Designing a minibinder against decapod C-factor

The surface that the binder covered on C-factor, a protein from Decapoda, consisted of an exposed strand edge and the helices and loops beside it. Such an edge offers backbone hydrogen bonds to a partner strand, while the surrounding side chains offer places to pack. All structures and outcomes described here were computed, and none was measured in an experiment.

Target sequence: MLSRSVLVTGSNRGLGLELVKQISASSTPPEIIIAACRDREKATSLQAVAAKHQNMHIVEIDVSDEASYKTFFEDVEKIVSPKGLSLLINNAGVAPKSTRINMVKWKQMMDTFSVNTVAPLMLTKTLRALLTMAASQTQGNDLSVRRAAVINMSSILGSIADNDQGSIKCCHQIFEC

Starting binder, 63 residues: MSSSGDDILYIEVKFDKDGTITIDVYDDDGDLFASYTFNVGSVKDRKKRYAKFFLLLLDFLNS

Computed backbone of the complex, before any changes:
Amino acid sequence: MLSRSVLVTGSNRGLGLELVKQISASSTPPEIIIAACRDREKATSLQAVAAKHQNMHIVEIDVSDEASYKTFFEDVEKIVSPKGLSLLINNAGVAPKSTRINMVKWKQMMDTFSVNTVAPLMLTKTLRALLTMAASQTQGNDLSVRRAAVINMSSILGSIADNDQGSIKCCHQIFEC
Amino acid sequence: MSSSGDDILYIEVKFDKDGTITIDVYDDDGDLFASYTFNVGSVKDRKKRYAKFFLLLLDFLNS
Repeated sequence: MLSRSVLVTGSNRGLGLELVKQISASSTPPEIIIAACRDREKATSLQAVAAKHQNMHIVEIDVSDEASYKTFFEDVEKIVSPKGLSLLINNAGVAPKSTRINMVKWKQMMDTFSVNTVAPLMLTKTLRALLTMAASQTQGNDLSVRRAAVINMSSILGSIADNDQGSIKCCHQIFEC
Repeated sequence: MSSSGDDILYIEVKFDKDGTITIDVYDDDGDLFASYTFNVGSVKDRKKRYAKFFLLLLDFLNS
């Protein structure tokens, strides 16, 4: 059985959309699927998937905008309580352009770092109470994803580390807080 | 802390340009206790890569 409740960020396109499609079509789907995206009204492919699955909820979040996090928590809490959130998939990300070192701009680097590194940690912190709620309802001592889990996805598309011609290599740091 | 010991797993999934997928599993203490590496083909074979990654993810969710 998949986790009881699953949240996927960046669900409006690409891998995130494919993930929520395959999770909802599983022979043992979760009780609750939360498909998080930046702009619900522009996410027409995601809306079409959600229309076919009563257990799918679309919730808005801009992972780069800390001000949106409180409302996001409240929206997710209403959907998953009292059982909590058993699986968080931090999939939202931006593909940084391959940039030669002499053309690298400070803002470009900070925006990439904010979305790809800072946001997964801060979103996990924001939702931790719901993850703990789900973990406390599962009996057993095994370190398994059936309790609660956070999955951090990193994309290789457009990564600074993909360029051997003098581009700055981006360090990824996904866990720990 | 008062809780049951924060039974939350932290899983890092990394996609490399050569089609390699790395899955690292960390426990509550931050210790790495499992690491898996898979190759799902070239970047151009997206359907095959998504299907193989999804099956691996499902195995983690159900184990």

At the start, binder L9, I11, V13 and F15 paired their backbones with the target stretch from A148 to S154. The binder's helix laid Y50, F54 and L58 against target L15, L19 and L2, and binder D6 and D7 formed salt bridges with target R128 and R147. Each mutant was made from the running best binder and compared with it.

F15→I + F54→L + N62→D was predicted to be favorable for binding. Binder I15 only grazed target L15 and M153, where phenylalanine had packed, L54 still met target L19, and D62 gave up the contact with target M1. Binder L58 gained target I151, but the contacts hardly explained the improvement. All three mutations were carried forward.

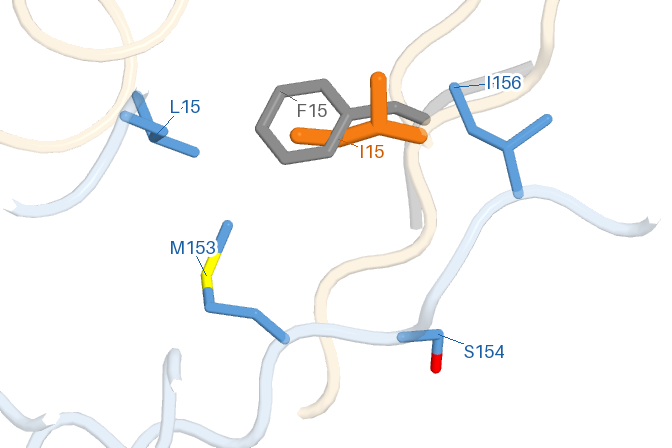
F15→I, with the old side chain gray, the new one orange, and target L15, M153, S154 and I156 blue. Throughout, dashed lines are the polar contacts of just the one model drawn; a bond that most other predictions lack is treated as absent in the text.

With L9→M + Y10→V, the modelled interaction was essentially undisturbed, and the running best stood. Methionine kept leucine's backbone bonds to target A148 and V150, whereas the short valine scarcely reached target V150, on which tyrosine had rested.

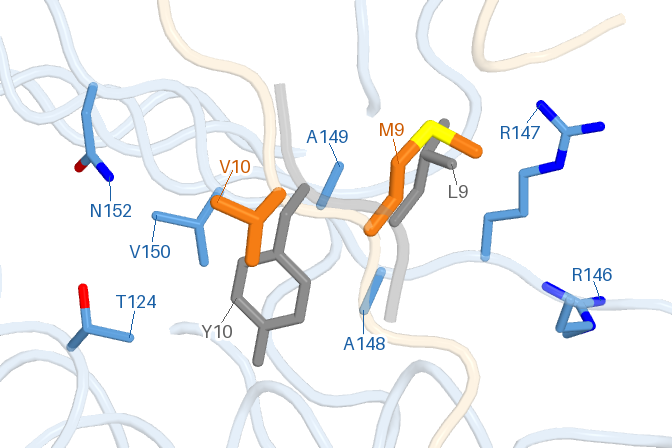
L9→M + Y10→V beside target T124, A148, A149 and V150.

Given D6→W + V13→Y + D59→V, the binder was expected to bind far worse. Tryptophan traded the salt bridge with target R128 for broad packing, and V59 met target L2. The backbone partners of binder position 13 moved from target N152 and S154 to S154 and I156, suggesting that the strand had slipped out of register.

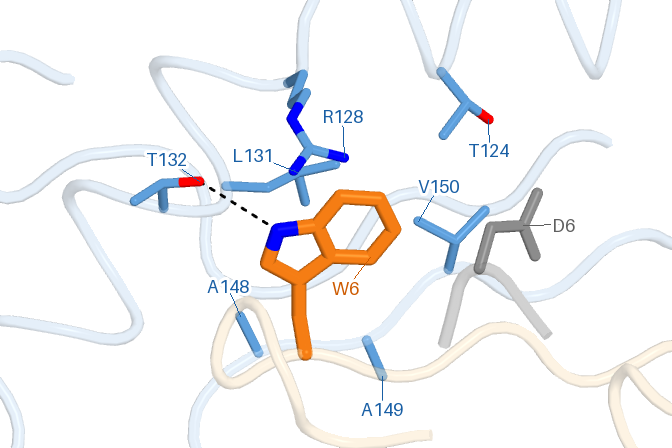
D6→W near target R128, L131 and T132, with the old binder laid onto the new pose.

When L9→M was present alone, the binder's predicted hold tightened, and this mutant became the running best. Position 9 kept the same partners, while binder L55 replaced L54 against target L19. Flexible methionine may have fitted better over target A149. By comparison, Y10→V had apparently cancelled this benefit in the earlier pair.

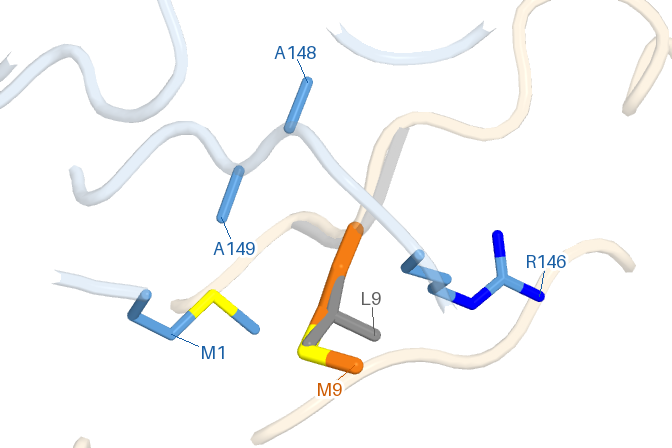
L9→M beside target R146, A148 and A149.

The computed outcome of D7→N was no real change in binding. Aspartate had only brushed the target in the running best, and asparagine made a hydrogen bond to target R147 in a shifted pose. The new bond brought no evident advantage, and the mutation was dropped.

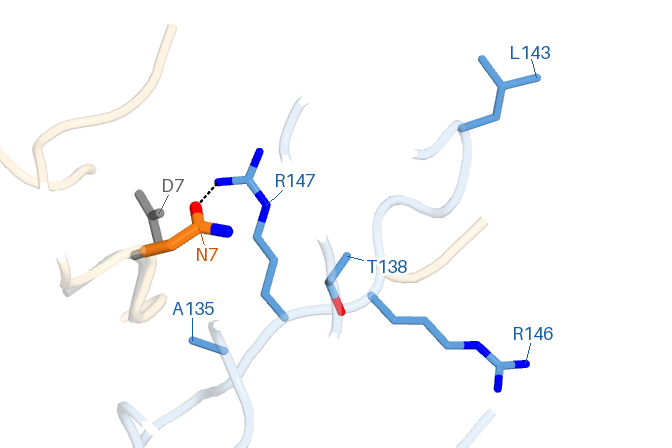
D7→N near target A135, R146 and R147.

E12→N + A51→L + K52→R was predicted to be strongly unfavorable. The pose moved, binder position 12 lost its hydrogen bond to target N152, and positions 51 and 52 let go of target E18, L19 and Q22. Leucine may have been too bulky where alanine had allowed the helices to approach closely, though its effect was not isolated.

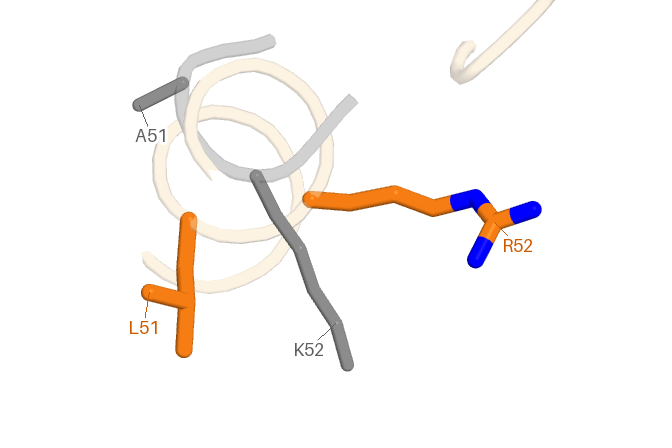
A51→L and K52→R, with the old binder laid onto the new pose.

Due to I15→M + L55→T, the modelled interaction was undermined. In an altered pose, binder position 15 lost its backbone bonds to target S154 and I156. Binder L55 had lain against target L19, Q22 and I23, but threonine made no lasting contact, perhaps being too short and polar for that patch.

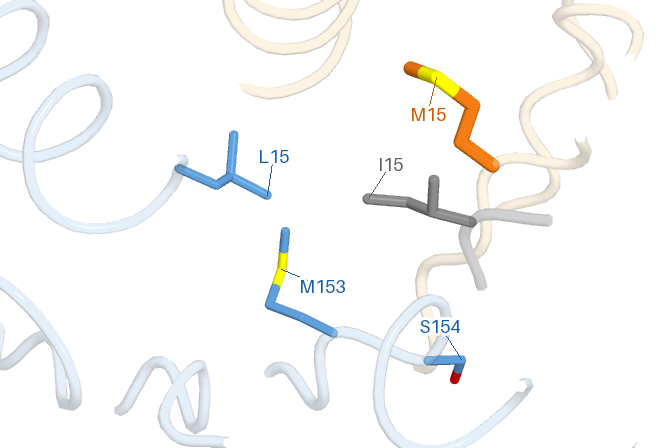
I15→M beside target L15, M153 and S154.

Given K17→Q + L54→R + L58→S, the binder was expected to bind much more weakly. Binder position 17 stayed peripheral, but both leucines had covered target I151. As the pose changed, arginine turned up against target Q22 and serine lost touch, so removing this nonpolar cover was a plausible cause.

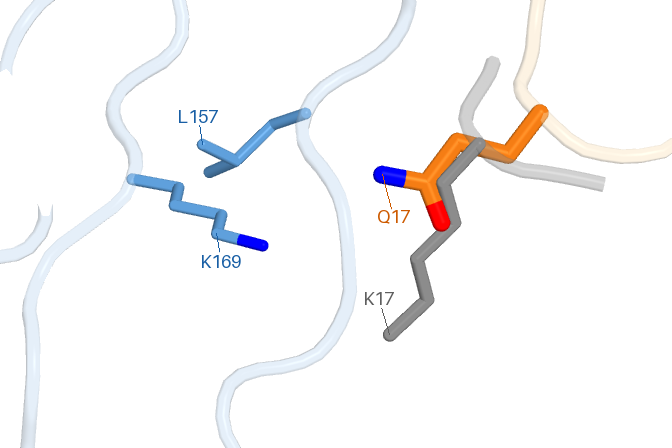
K17→Q near target L157 and K169.

Once V13→T + D28→Y was present, the predicted hold tightened, and both mutations joined the running best. Threonine, branched like valine, preserved the contacts with target N152, M153 and S154. Tyrosine exchanged a salt bridge with target R146 for packing against target L143 and hydrogen bonds to target R147 and the backbone of D142 and S144. Binder M9 and D27 also engaged this loop. That wider grip may explain the gain, although neither mutation was tried alone.

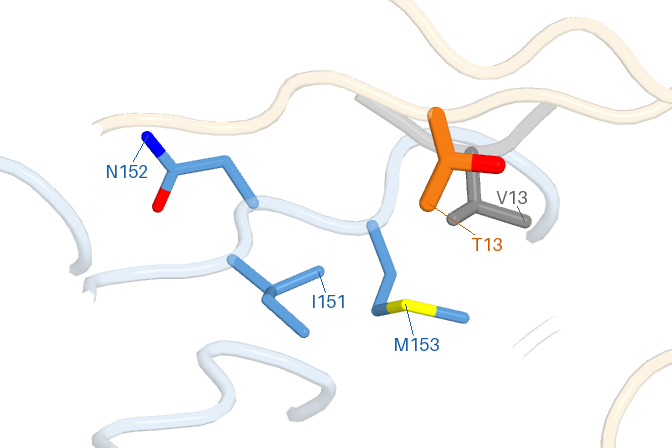
V13→T beside target I151, N152 and M153.

The computed outcome of Y10→V + T13→V + L55→F was a large loss of binding. Binder position 13 kept its contacts, but V10 lacked tyrosine's packing against target T124 and V150, and F55 left target L19, Q22 and I23 as the pose shifted. Losing support at both strand and helix probably mattered.

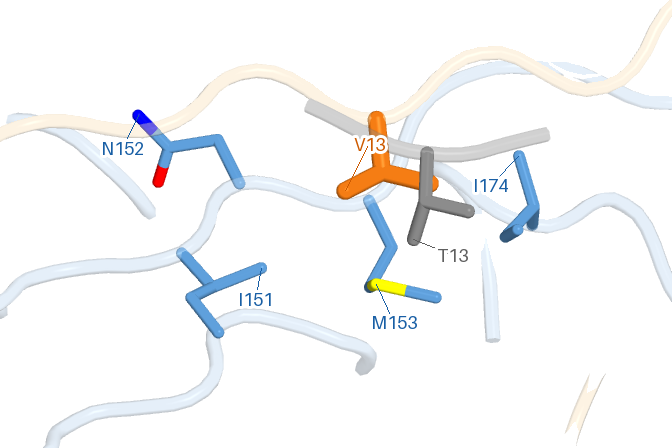
T13→V beside target I151, N152, M153 and I174.

S2→R was predicted to be neutral for binding and was not kept. Serine, near the binder's amino terminus, had no stable partner, and arginine merely skimmed target N141.

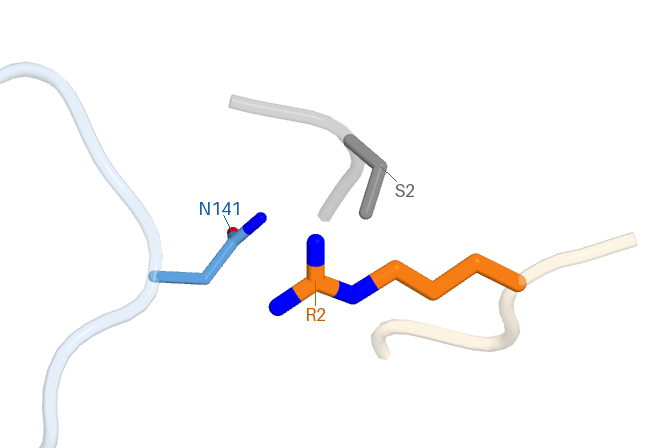
S2→R near target N141, with the old binder laid onto the new pose.

Due to R46→F + Y50→F, the modelled interaction was severely undermined. Binder F46 reached target I160, where arginine had made no lasting contact, and F50 retained tyrosine's partners, target L15 and M153. Binder L55 lost target L19, but the contacts did not account for so large a decline.

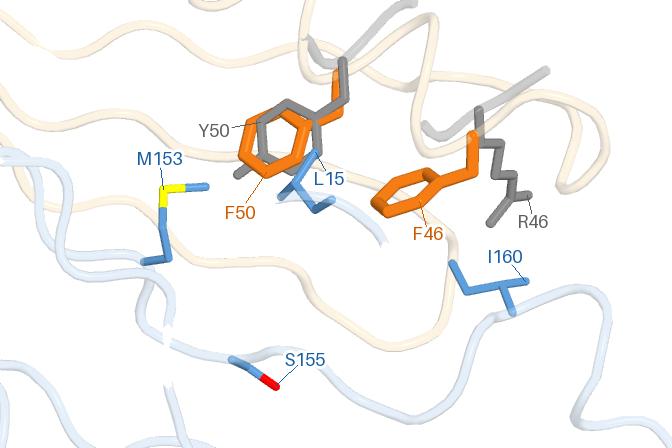
R46→F + Y50→F beside target L15, M153, S155 and I160.

Given D7→G, the binder was expected to bind about as before, so the running best stayed. Removing the side chain reduced the packing against target R147 to a glancing contact, again suggesting that this loop position contributed little.

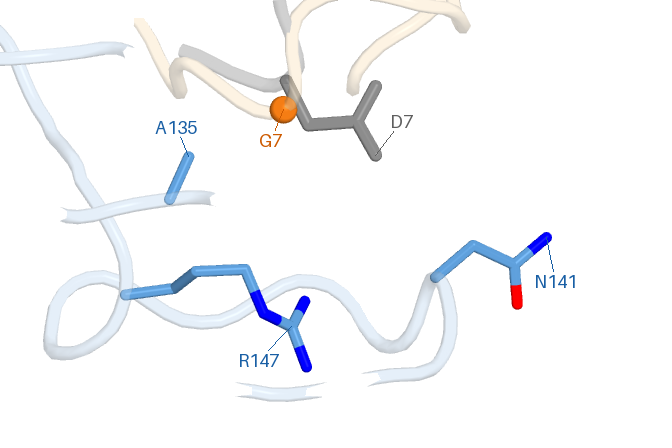
D7→G near target A135, N141 and R147.

With K47→H present, the predicted hold remained much the same. Histidine lay against target G14 and L15 as lysine had, so this contact probably did not require a full positive charge. Lysine was retained.

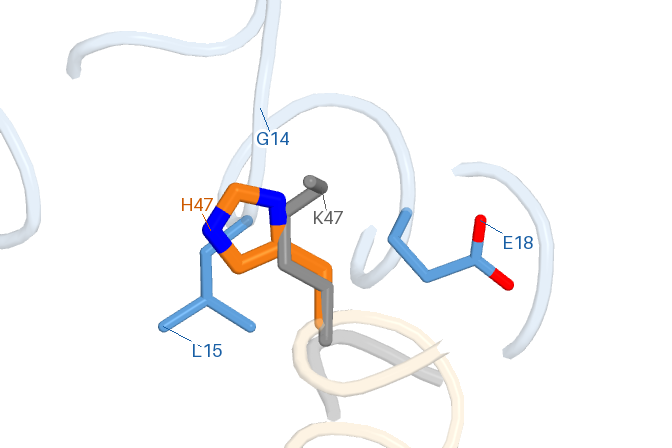
K47→H beside target G14, L15 and E18.

The computed outcome of D7→G + K47→H + A51→V was no appreciable change in binding, and the mutant was set aside. The first two mutations behaved as they had singly. Valine added target Q22 to alanine's contacts with E18 and L19, while binder L54 and L55 lost target I151 and L19, respectively, possibly offsetting that addition.

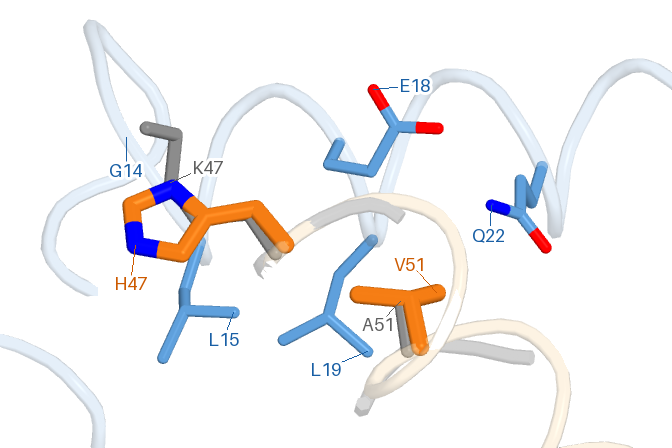
A51→V and K47→H beside target G14, L15, E18, L19 and Q22.

I11→Q + K14→Y was predicted to be highly unfavorable. Glutamine kept the backbone bonds to target V150 and N152, and tyrosine settled against target S154, which lysine had hardly reached. However, a polar amide now sat against nonpolar target I151. Burying an amide without a partner is costly and may have contributed here.

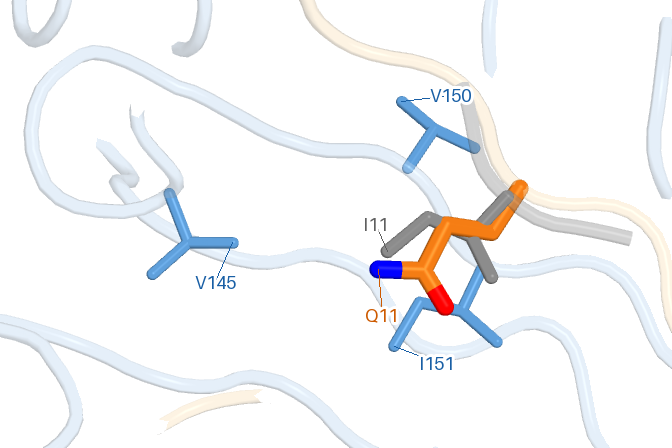
I11→Q beside target V145, V150 and I151.

Due to T13→V + A51→V + L55→F, the modelled interaction was weakened. All three positions kept their partners, and V51 added target L15 and Q22. Yet binder Y50, K52 and L54 lost contacts with target M153, Q22 and I151, respectively. Two enlarged side chains may have disturbed the seating of the helix, though removing threonine could also have counted.

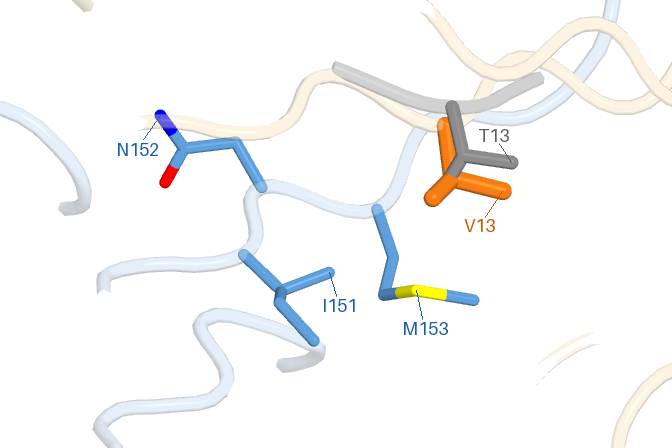
T13→V beside target I151, N152 and M153.

Given K14→S, the binder was expected to bind much as it had, and the mutation was not adopted. Both side chains made only slight contact around target S154, consistent with a position at the rim of the interface.

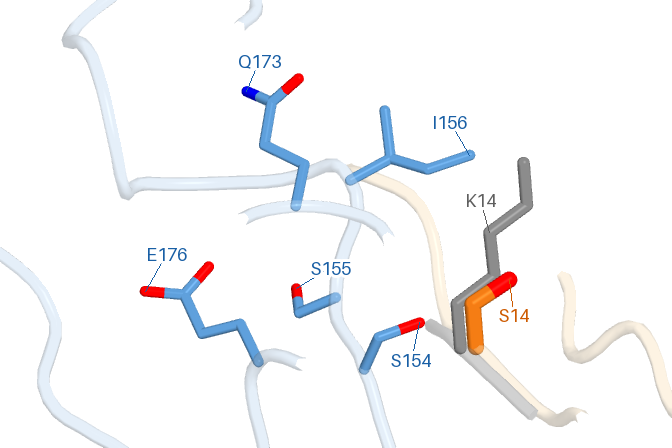
K14→S near target S154, I156 and E176.

The best design overall therefore carried L9→M + V13→T + F15→I + D28→Y + F54→L + N62→D, and it was predicted to bind far better than the start, with a confidently modelled interface.

Final sequence: MSSSGDDIMYIETKIDKDGTITIDVYDYDGDLFASYTFNVGSVKDRKKRYAKFLLLLLDFLDS

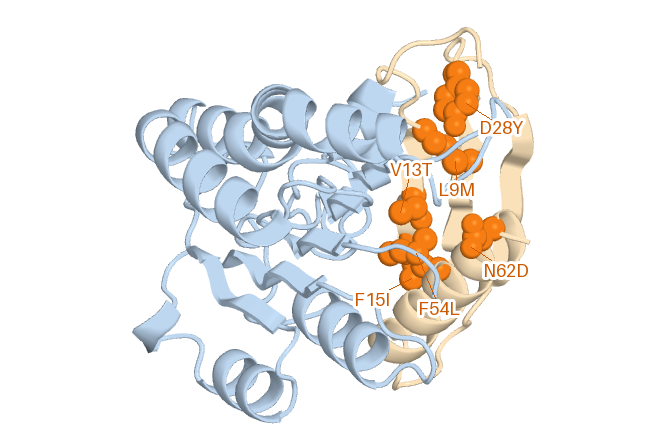
The final complex, with the target pale blue, the binder pale orange, and side chains that differ from the start as orange spheres.

For this target, the predictions favored a binder strand paired in register with target A148 to S154 through positions 9, 11 and 13. On that strand they preferred methionine to leucine at 9 and tyrosine to valine at 10, along with nonpolar isoleucine at 11 and a small branched residue at 13. On the binder helix, they favored Y50 against target L15 and M153, a small residue at 51, and leucines at 54, 55 and 58 covering target I151, L19 and I23. Binder Y28 and D62 engaged the target loop from D142 to R147, and D6 paired with target R128, while binder positions 2, 7, 14 and 47 tolerated the single mutations tried.

The predictions argued against polar residues at binder positions 11, 54, 55 and 58, against large side chains at 6, 13 and 51, and against phenylalanine at 55 or at 46 and 50 together. Each of those warnings came from combined mutations, so the share of any one position remained uncertain.